A tryptophan lies in one of the helices at the binding site studied here, with leucines for company and charged residues elsewhere on the same surface. It belongs to a HigA family addiction module antidote protein from a Chloroflexota bacterium, which served as the target for a 91-residue minibinder.

Target sequence: MPMKSPPHPGDTVLVLCFEPFDLSITDAATHLKVDETYLAALCEGQDRITADLAVRLEQAFGGTAESWLRLQTAHDLELARSSTCDVERFEPAA

Starting binder: SSEEIKEYQDRRLRSIAALPVYVLEDKEPKKEAQPPEIARMMREAIKNFMKRMVRDGMSKSEALKKLEELREEVSNGELKEIIDEVREEFA

Modelled complex:
Amino acid sequence: MPMKSPPHPGDTVLVLCFEPFDLSITDAATHLKVDETYLAALCEGQDRITADLAVRLEQAFGGTAESWLRLQTAHDLELARSSTCDVERFEPAA
Amino acid sequence: SSEEIKEYQDRRLRSIAALPVYVLEDKEPKKEAQPPEIARMMREAIKNFMKRMVRDGMSKSEALKKLEELREEVSNGELKEIIDEVREEFA
């Protein structure tokens, strides 16, 4: 069955990185050396995975920074496509 | 409500597979996560999720059913194998 409401990338950070180690947002922010407010917002679906965070997640937990960014990009694209504006394809002069 | 909790749990379980899918579907892998590392992360996340669900009152049978549903949502054979390994250990 196709996924109708794809999870926010922050949900994946929580379930894959933080919850298996019982890390609070505060503990995680301290370990990753990132702003706690940013990390909390990310995990609440109110912010995005940056390249800086992606590299830190790779170093601390595994995966690759590229994969974390692909996950974020896929989420962003789905949101944009569900709100698609009607834009005509630009045609070159004949 | 109980239905809202189940939908939230289902969404969280699907989130576990989200990253591994992109790692294994890379069309031009230049720097890949090593498959053992991603498999380990996914296995540990599923085990933790299952333990939490049963701790919080879900029957073992229902928890295993959720894993089967996840298995059907992923198309990659390596991901299916990871799910099967956890199912056998959990059963």

Every structure and binding outcome below came from computational prediction, and none was measured.

The tryptophan is target W68. At the start, binder helix 1 ran past target D11, V15, L16, W68 and L71, while helix 2 met target L16, F61 and the loop carrying E19 and D22. Each mutant was compared with the parent, meaning the best design up to that point.

## Mutant 1: V23→F

Binder V23, in helix 1, only grazed target S67. With phenylalanine there, predicted affinity rose sharply, and the mutant became the parent. The ring packed against target T12, L16, S67 and W68, and neighboring binder Y22 gained a backbone hydrogen bond to target S67. Phenylalanine probably filled a largely nonpolar space that valine was too short to reach.

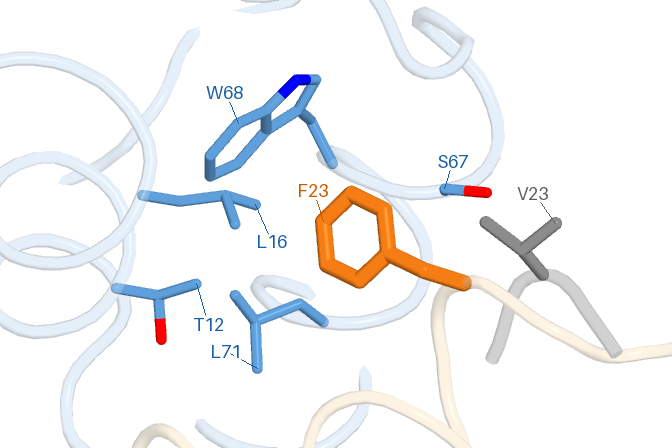
V23→F beside target T12, L16, S67, W68 and L71, with the old side chain in gray, the new one in orange and target residues in blue. In every panel, a dashed line is a polar contact in that particular model; a bond that most other predictions lack is treated as absent in the text.

## Mutant 2: R14→Y + F23→Y

In helix 1, binder R14 brushed target M3 and P7, while F23 lay against target T12, L16, S67 and W68. The mutant ranked far lower and was dropped. Y14 hardly reached target M3, Y23 moved to target T64 and S67, and the binder shifted. A hydroxyl is costly to bury without a partner, which may have displaced the ring, although the two replacements were not separated.

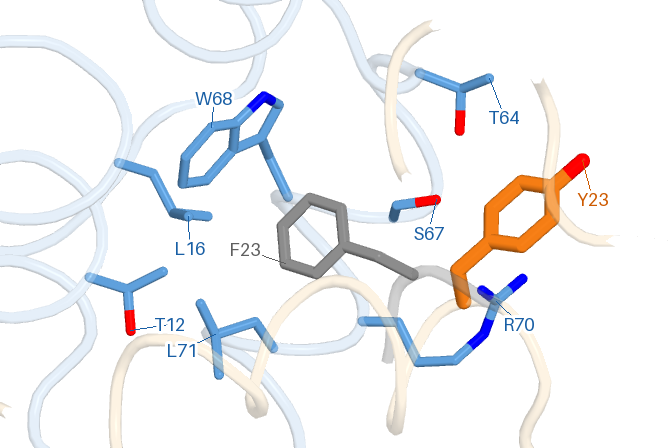
F23→Y with target T12, L16, T64, S67, W68, R70 and L71.

## Mutant 3: R12→N

Binder R12, in helix 1, formed salt bridges with target D11 and E19 and packed on target L14, V15 and E19. Predicted affinity fell, so arginine stayed. Asparagine made only glancing contact with target V15 and E19. Being short and neutral, it apparently could replace neither the charge nor the long aliphatic stem of arginine.

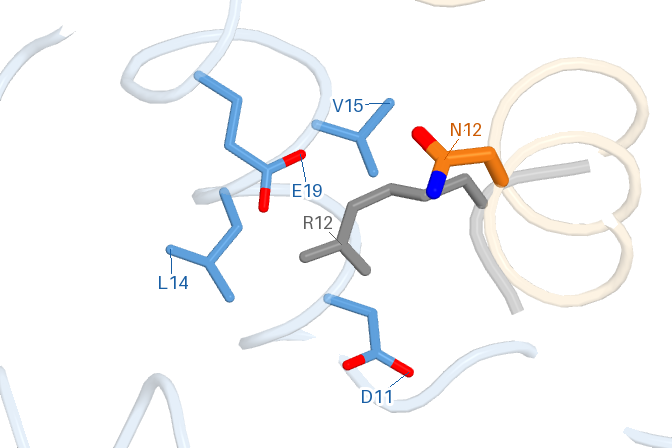
R12→N with target D11, L14, V15 and E19.

## Mutant 4: R14→F + F23→A

Binder R14 lightly touched target M3 and P7, and F23 occupied the patch around target L16 and W68. This pair underperformed in silico and was not kept. F14 packed on target M3, but A23 retained only a faint contact with target S67. Emptying the space beside the tryptophan is a plausible cause, though position 14 may also have contributed.

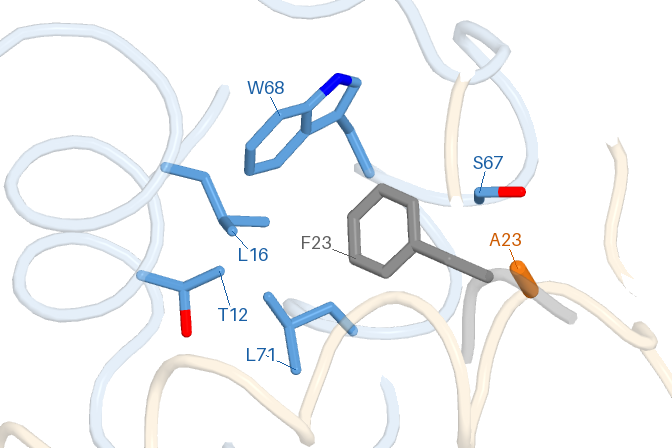
F23→A with target T12, L16, S67, W68 and L71.

## Mutant 5: L19→R + Y22→L

In helix 1, binder L19 rested on target L16. Binder Y22 packed on target R70, L71 and A74, with backbone hydrogen bonds to target S67 and R70. Predicted affinity was much lower, and the parent stood. The binder moved: R19 lay against target P7 and T12, hydrogen-bonding to the latter, while L22 made only marginal contacts. Either a charge in a nonpolar region or the loss of the broad ring could have been responsible.

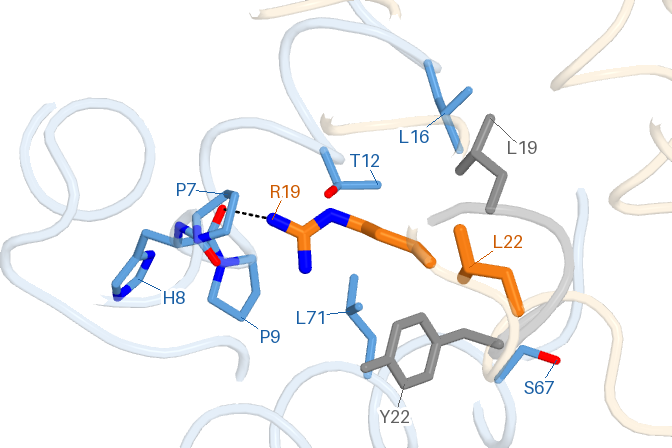
L19→R + Y22→L with target P7, H8, P9, T12, L16, S67 and L71.

## Mutant 6: S15→A + P36→A

Binder S15, in helix 1, packed on target D11, whereas P36, in helix 2, had no lasting target contact. The mutant ranked lower, and neither replacement was carried into the next mutant. A15 still met target D11, and A36 stayed clear of the target. The contacts do not explain the decline.

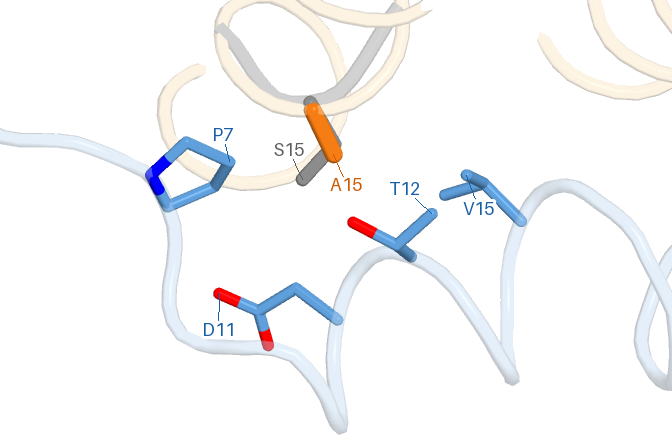
S15→A with target P7, D11, T12 and V15.

## Mutant 7: M42→H

Binder M42, in helix 2, just reached target L16. Predicted affinity fell steeply, and methionine was retained. The complex could no longer be modelled with confidence, so there were no new contacts to interpret. A rigid, polar ring may have disturbed packing beside the target leucine or within the binder itself.

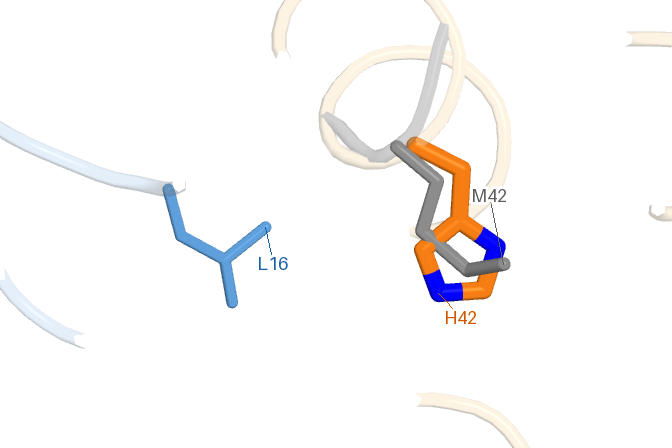
M42→H with target L16.

## Mutant 8: R14→Y + A45→V

Binder R14 skimmed target M3 and P7, and A45, in helix 2, packed on target L16. Predicted affinity was lower, leaving the parent unchanged. Y14 spread over target K4 through P7 and hydrogen-bonded to the backbone of S5, while V45 touched target V15 and L16. However, binder R12 lost its packing on target V15, and binder L19 lost target L16. Valine may have crowded these neighbors, but its effect was not isolated.

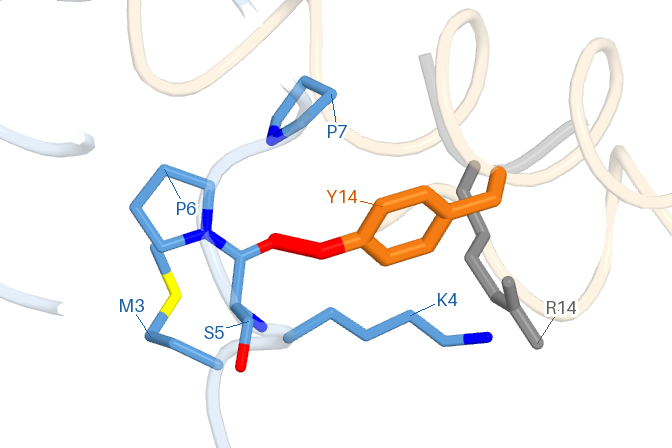
R14→Y with target M3, K4, S5, P6 and P7.

## Mutant 9: A45→W

Binder A45 presented its methyl group to target L16. The tryptophan mutant underperformed badly in silico and was discarded. No reliable binding arrangement emerged. Together with the valine mutant, this suggested that helix 2 sat too close to the target here to accept extra bulk.

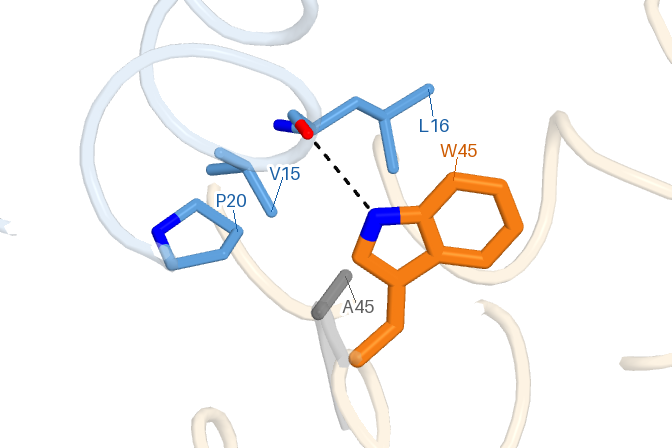
A45→W with target V15, L16 and P20.

## Mutant 10: V21→K

Binder V21, in helix 1, made no persistent contact with the target. Predicted affinity rose, and this mutant became the parent. K21 only grazed target R70, which carries the same charge, so direct contact does not account for the gain. Elsewhere, binder S15 and A45 began packing on target V15, while binder R52 lost its salt bridge to target E19. Lysine may simply have suited an exposed helical position better than valine.

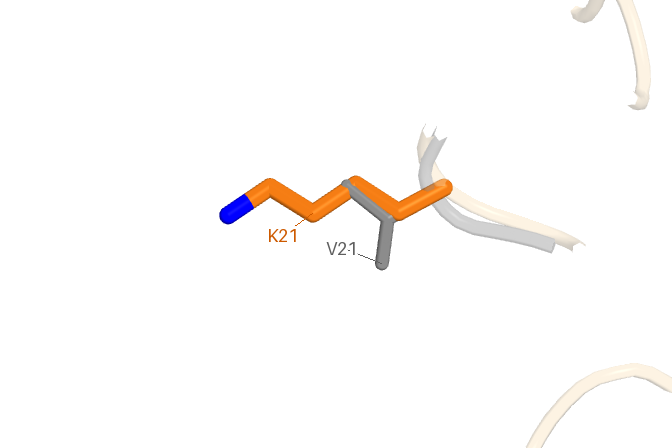
V21→K, with no target residue near enough to be drawn.

## Mutant 11: I38→M

Binder I38, in helix 2, had no regular partner on the target. Predicted affinity was essentially unchanged, and isoleucine stayed. Methionine just touched target G63, probably too lightly to matter.

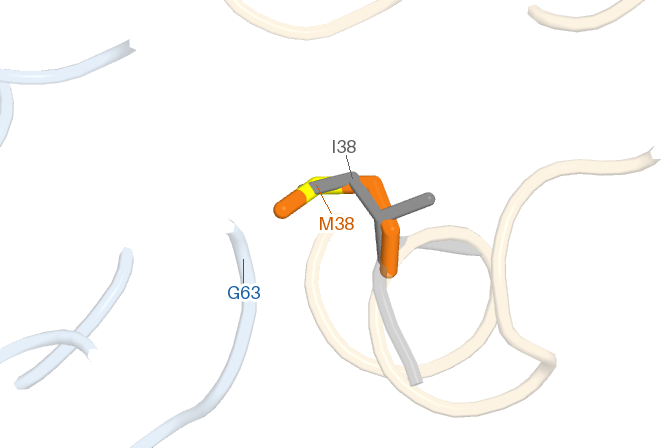
I38→M with target G63.

## Mutant 12: M41→R

Binder M41, in helix 2, packed on target L16, F61 and G62. The mutant ranked much lower and was set aside. Arginine lay against target L16, F21 and F61 and hydrogen-bonded to the backbone of F61. That bond probably could not repay the cost of placing a charge among hydrophobic side chains.

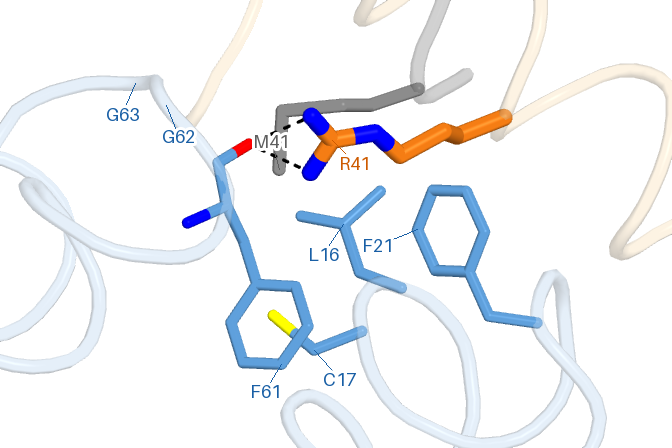
M41→R with target L16, C17, F21, F61, G62 and G63.

## Mutant 13: R52→F

Binder R52, in helix 2, packed on target E19 and formed a salt bridge with target D22. Predicted affinity dropped sharply, so the parent was kept. Phenylalanine still lay against target E19 but could not pair with D22, and several contacts elsewhere were lost. This acidic loop appeared to favor a positive partner over a nonpolar ring.

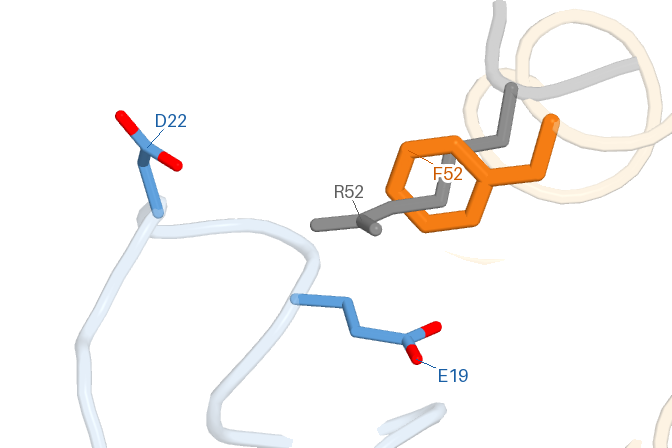
R52→F with target E19 and D22.

## Mutant 14: R40→W

Binder R40, in helix 2, made slight contact with target F21 and F61. Predicted affinity was far lower with tryptophan, which was not adopted. The new ring packed on target F21, but binder S15, E37 and N48 lost packing on target V15, G62 and E19, respectively. Accommodating the bulky ring may have unsettled the wider interface.

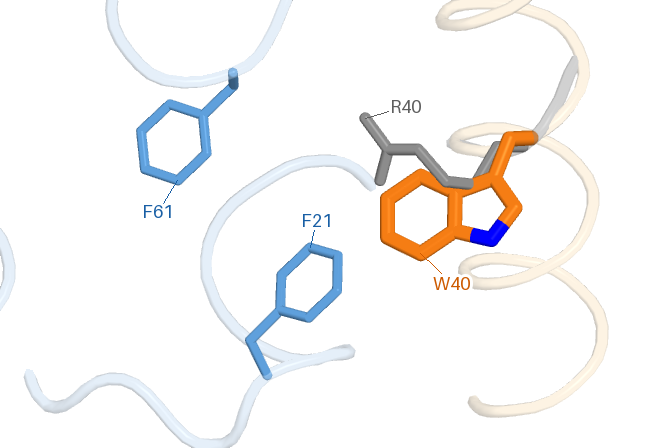
R40→W with target F21 and F61.

## Mutant 15: K51→A

Binder K51, in helix 2, formed a salt bridge with target D22. The mutant ranked about level with the parent, which was retained. Alanine had no stable target contact. The lysine's bridge was apparently dispensable, perhaps because binder R52 already paired with the same aspartate.

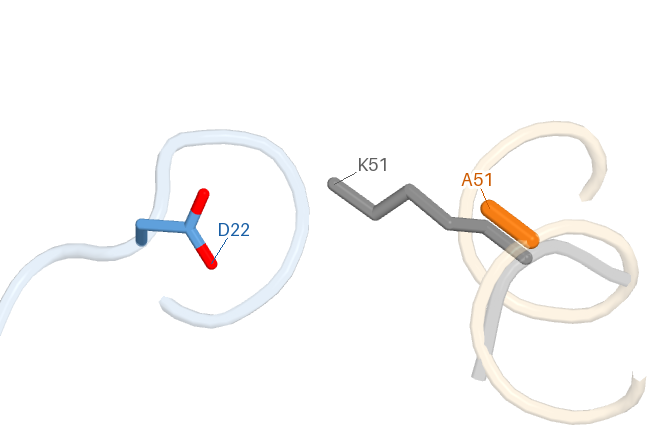
K51→A with target D22.

## Mutant 16: S15→A + N48→S

Binder S15 now packed on target V15, and N48, in helix 2, on target E19 and P20. The pair outperformed the parent in silico and took its place. A15 packed on target D11 and V15, while S48 kept the contact with target P20 and hydrogen-bonded to the backbone of E19. Smaller side chains may have allowed a closer fit. Since S15→A had also appeared in a lower-ranking pair on an earlier parent, and neither replacement was tried alone, the credit cannot be divided.

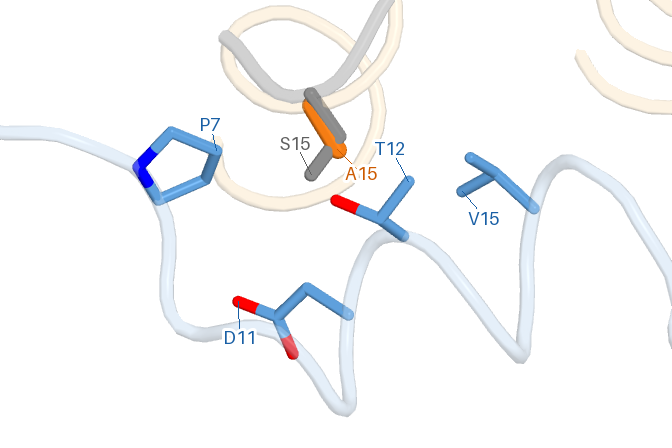
S15→A with target P7, D11, T12 and V15.

## Mutant 17: E44→M

Binder E44, in helix 2, brushed target P20. Predicted affinity held roughly steady, and glutamate remained. Methionine packed on target P20 and F21, but this added nonpolar contact brought no evident benefit.

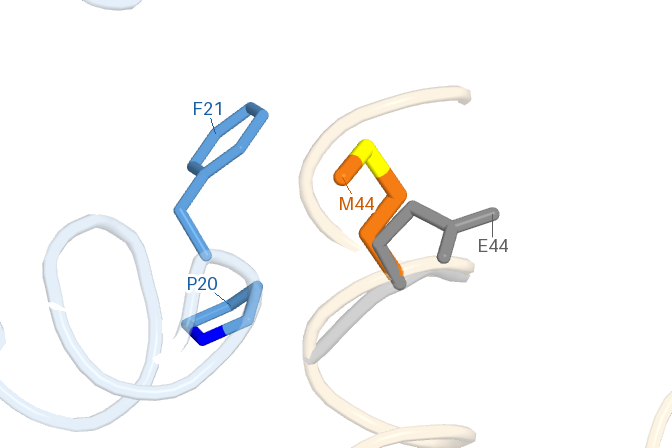
E44→M with target P20 and F21.

## The resulting design

The best design was mutant 16, which carried S15→A + V21→K + V23→F + N48→S. It ranked far higher than the starting binder, and its interface was predicted with confidence.

Final binder: SSEEIKEYQDRRLRAIAALPKYFLEDKEPKKEAQPPEIARMMREAIKSFMKRMVRDGMSKSEALKKLEELREEVSNGELKEIIDEVREEFA

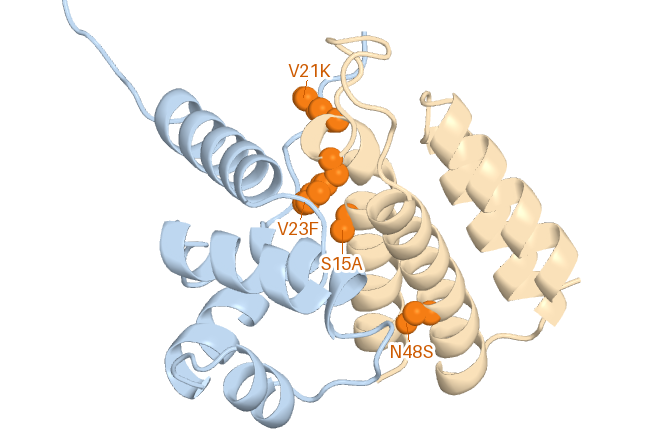
The whole final complex, with the target in pale blue, the binder in pale orange and side chains that differ from the start as orange spheres.

The predictions favored a nonpolar center built around target L16 and W68. Phenylalanine at binder position 23 gave the clearest gain, and mutants carrying tyrosine or alanine there, each with a second replacement, ranked lower. Binder L19 and M41 covered target L16, and Y22 lay across target R70, L71 and A74. Next to these, the predictions preferred methionine at 42 and a small side chain at 45.

Around that center, they favored long, positive side chains facing the target's acids: binder R12 toward E19 and R52 toward D22, with R11 also pairing with target D11. Arginine was preferred at 40, where it finally hydrogen-bonded to the backbone of target F61. Small residues at 15 and 48 helped as a pair, and lysine at 21 helped for reasons that remained unclear. Positions 38, 44 and 51 tolerated the replacements tried.

The predictions argued against charged or polar groups in the nonpolar center, extra bulk at 45, large rings at 40 or 52, and removing the arginine at 12. A new contact was not enough when it came at the expense of those already holding the interface together.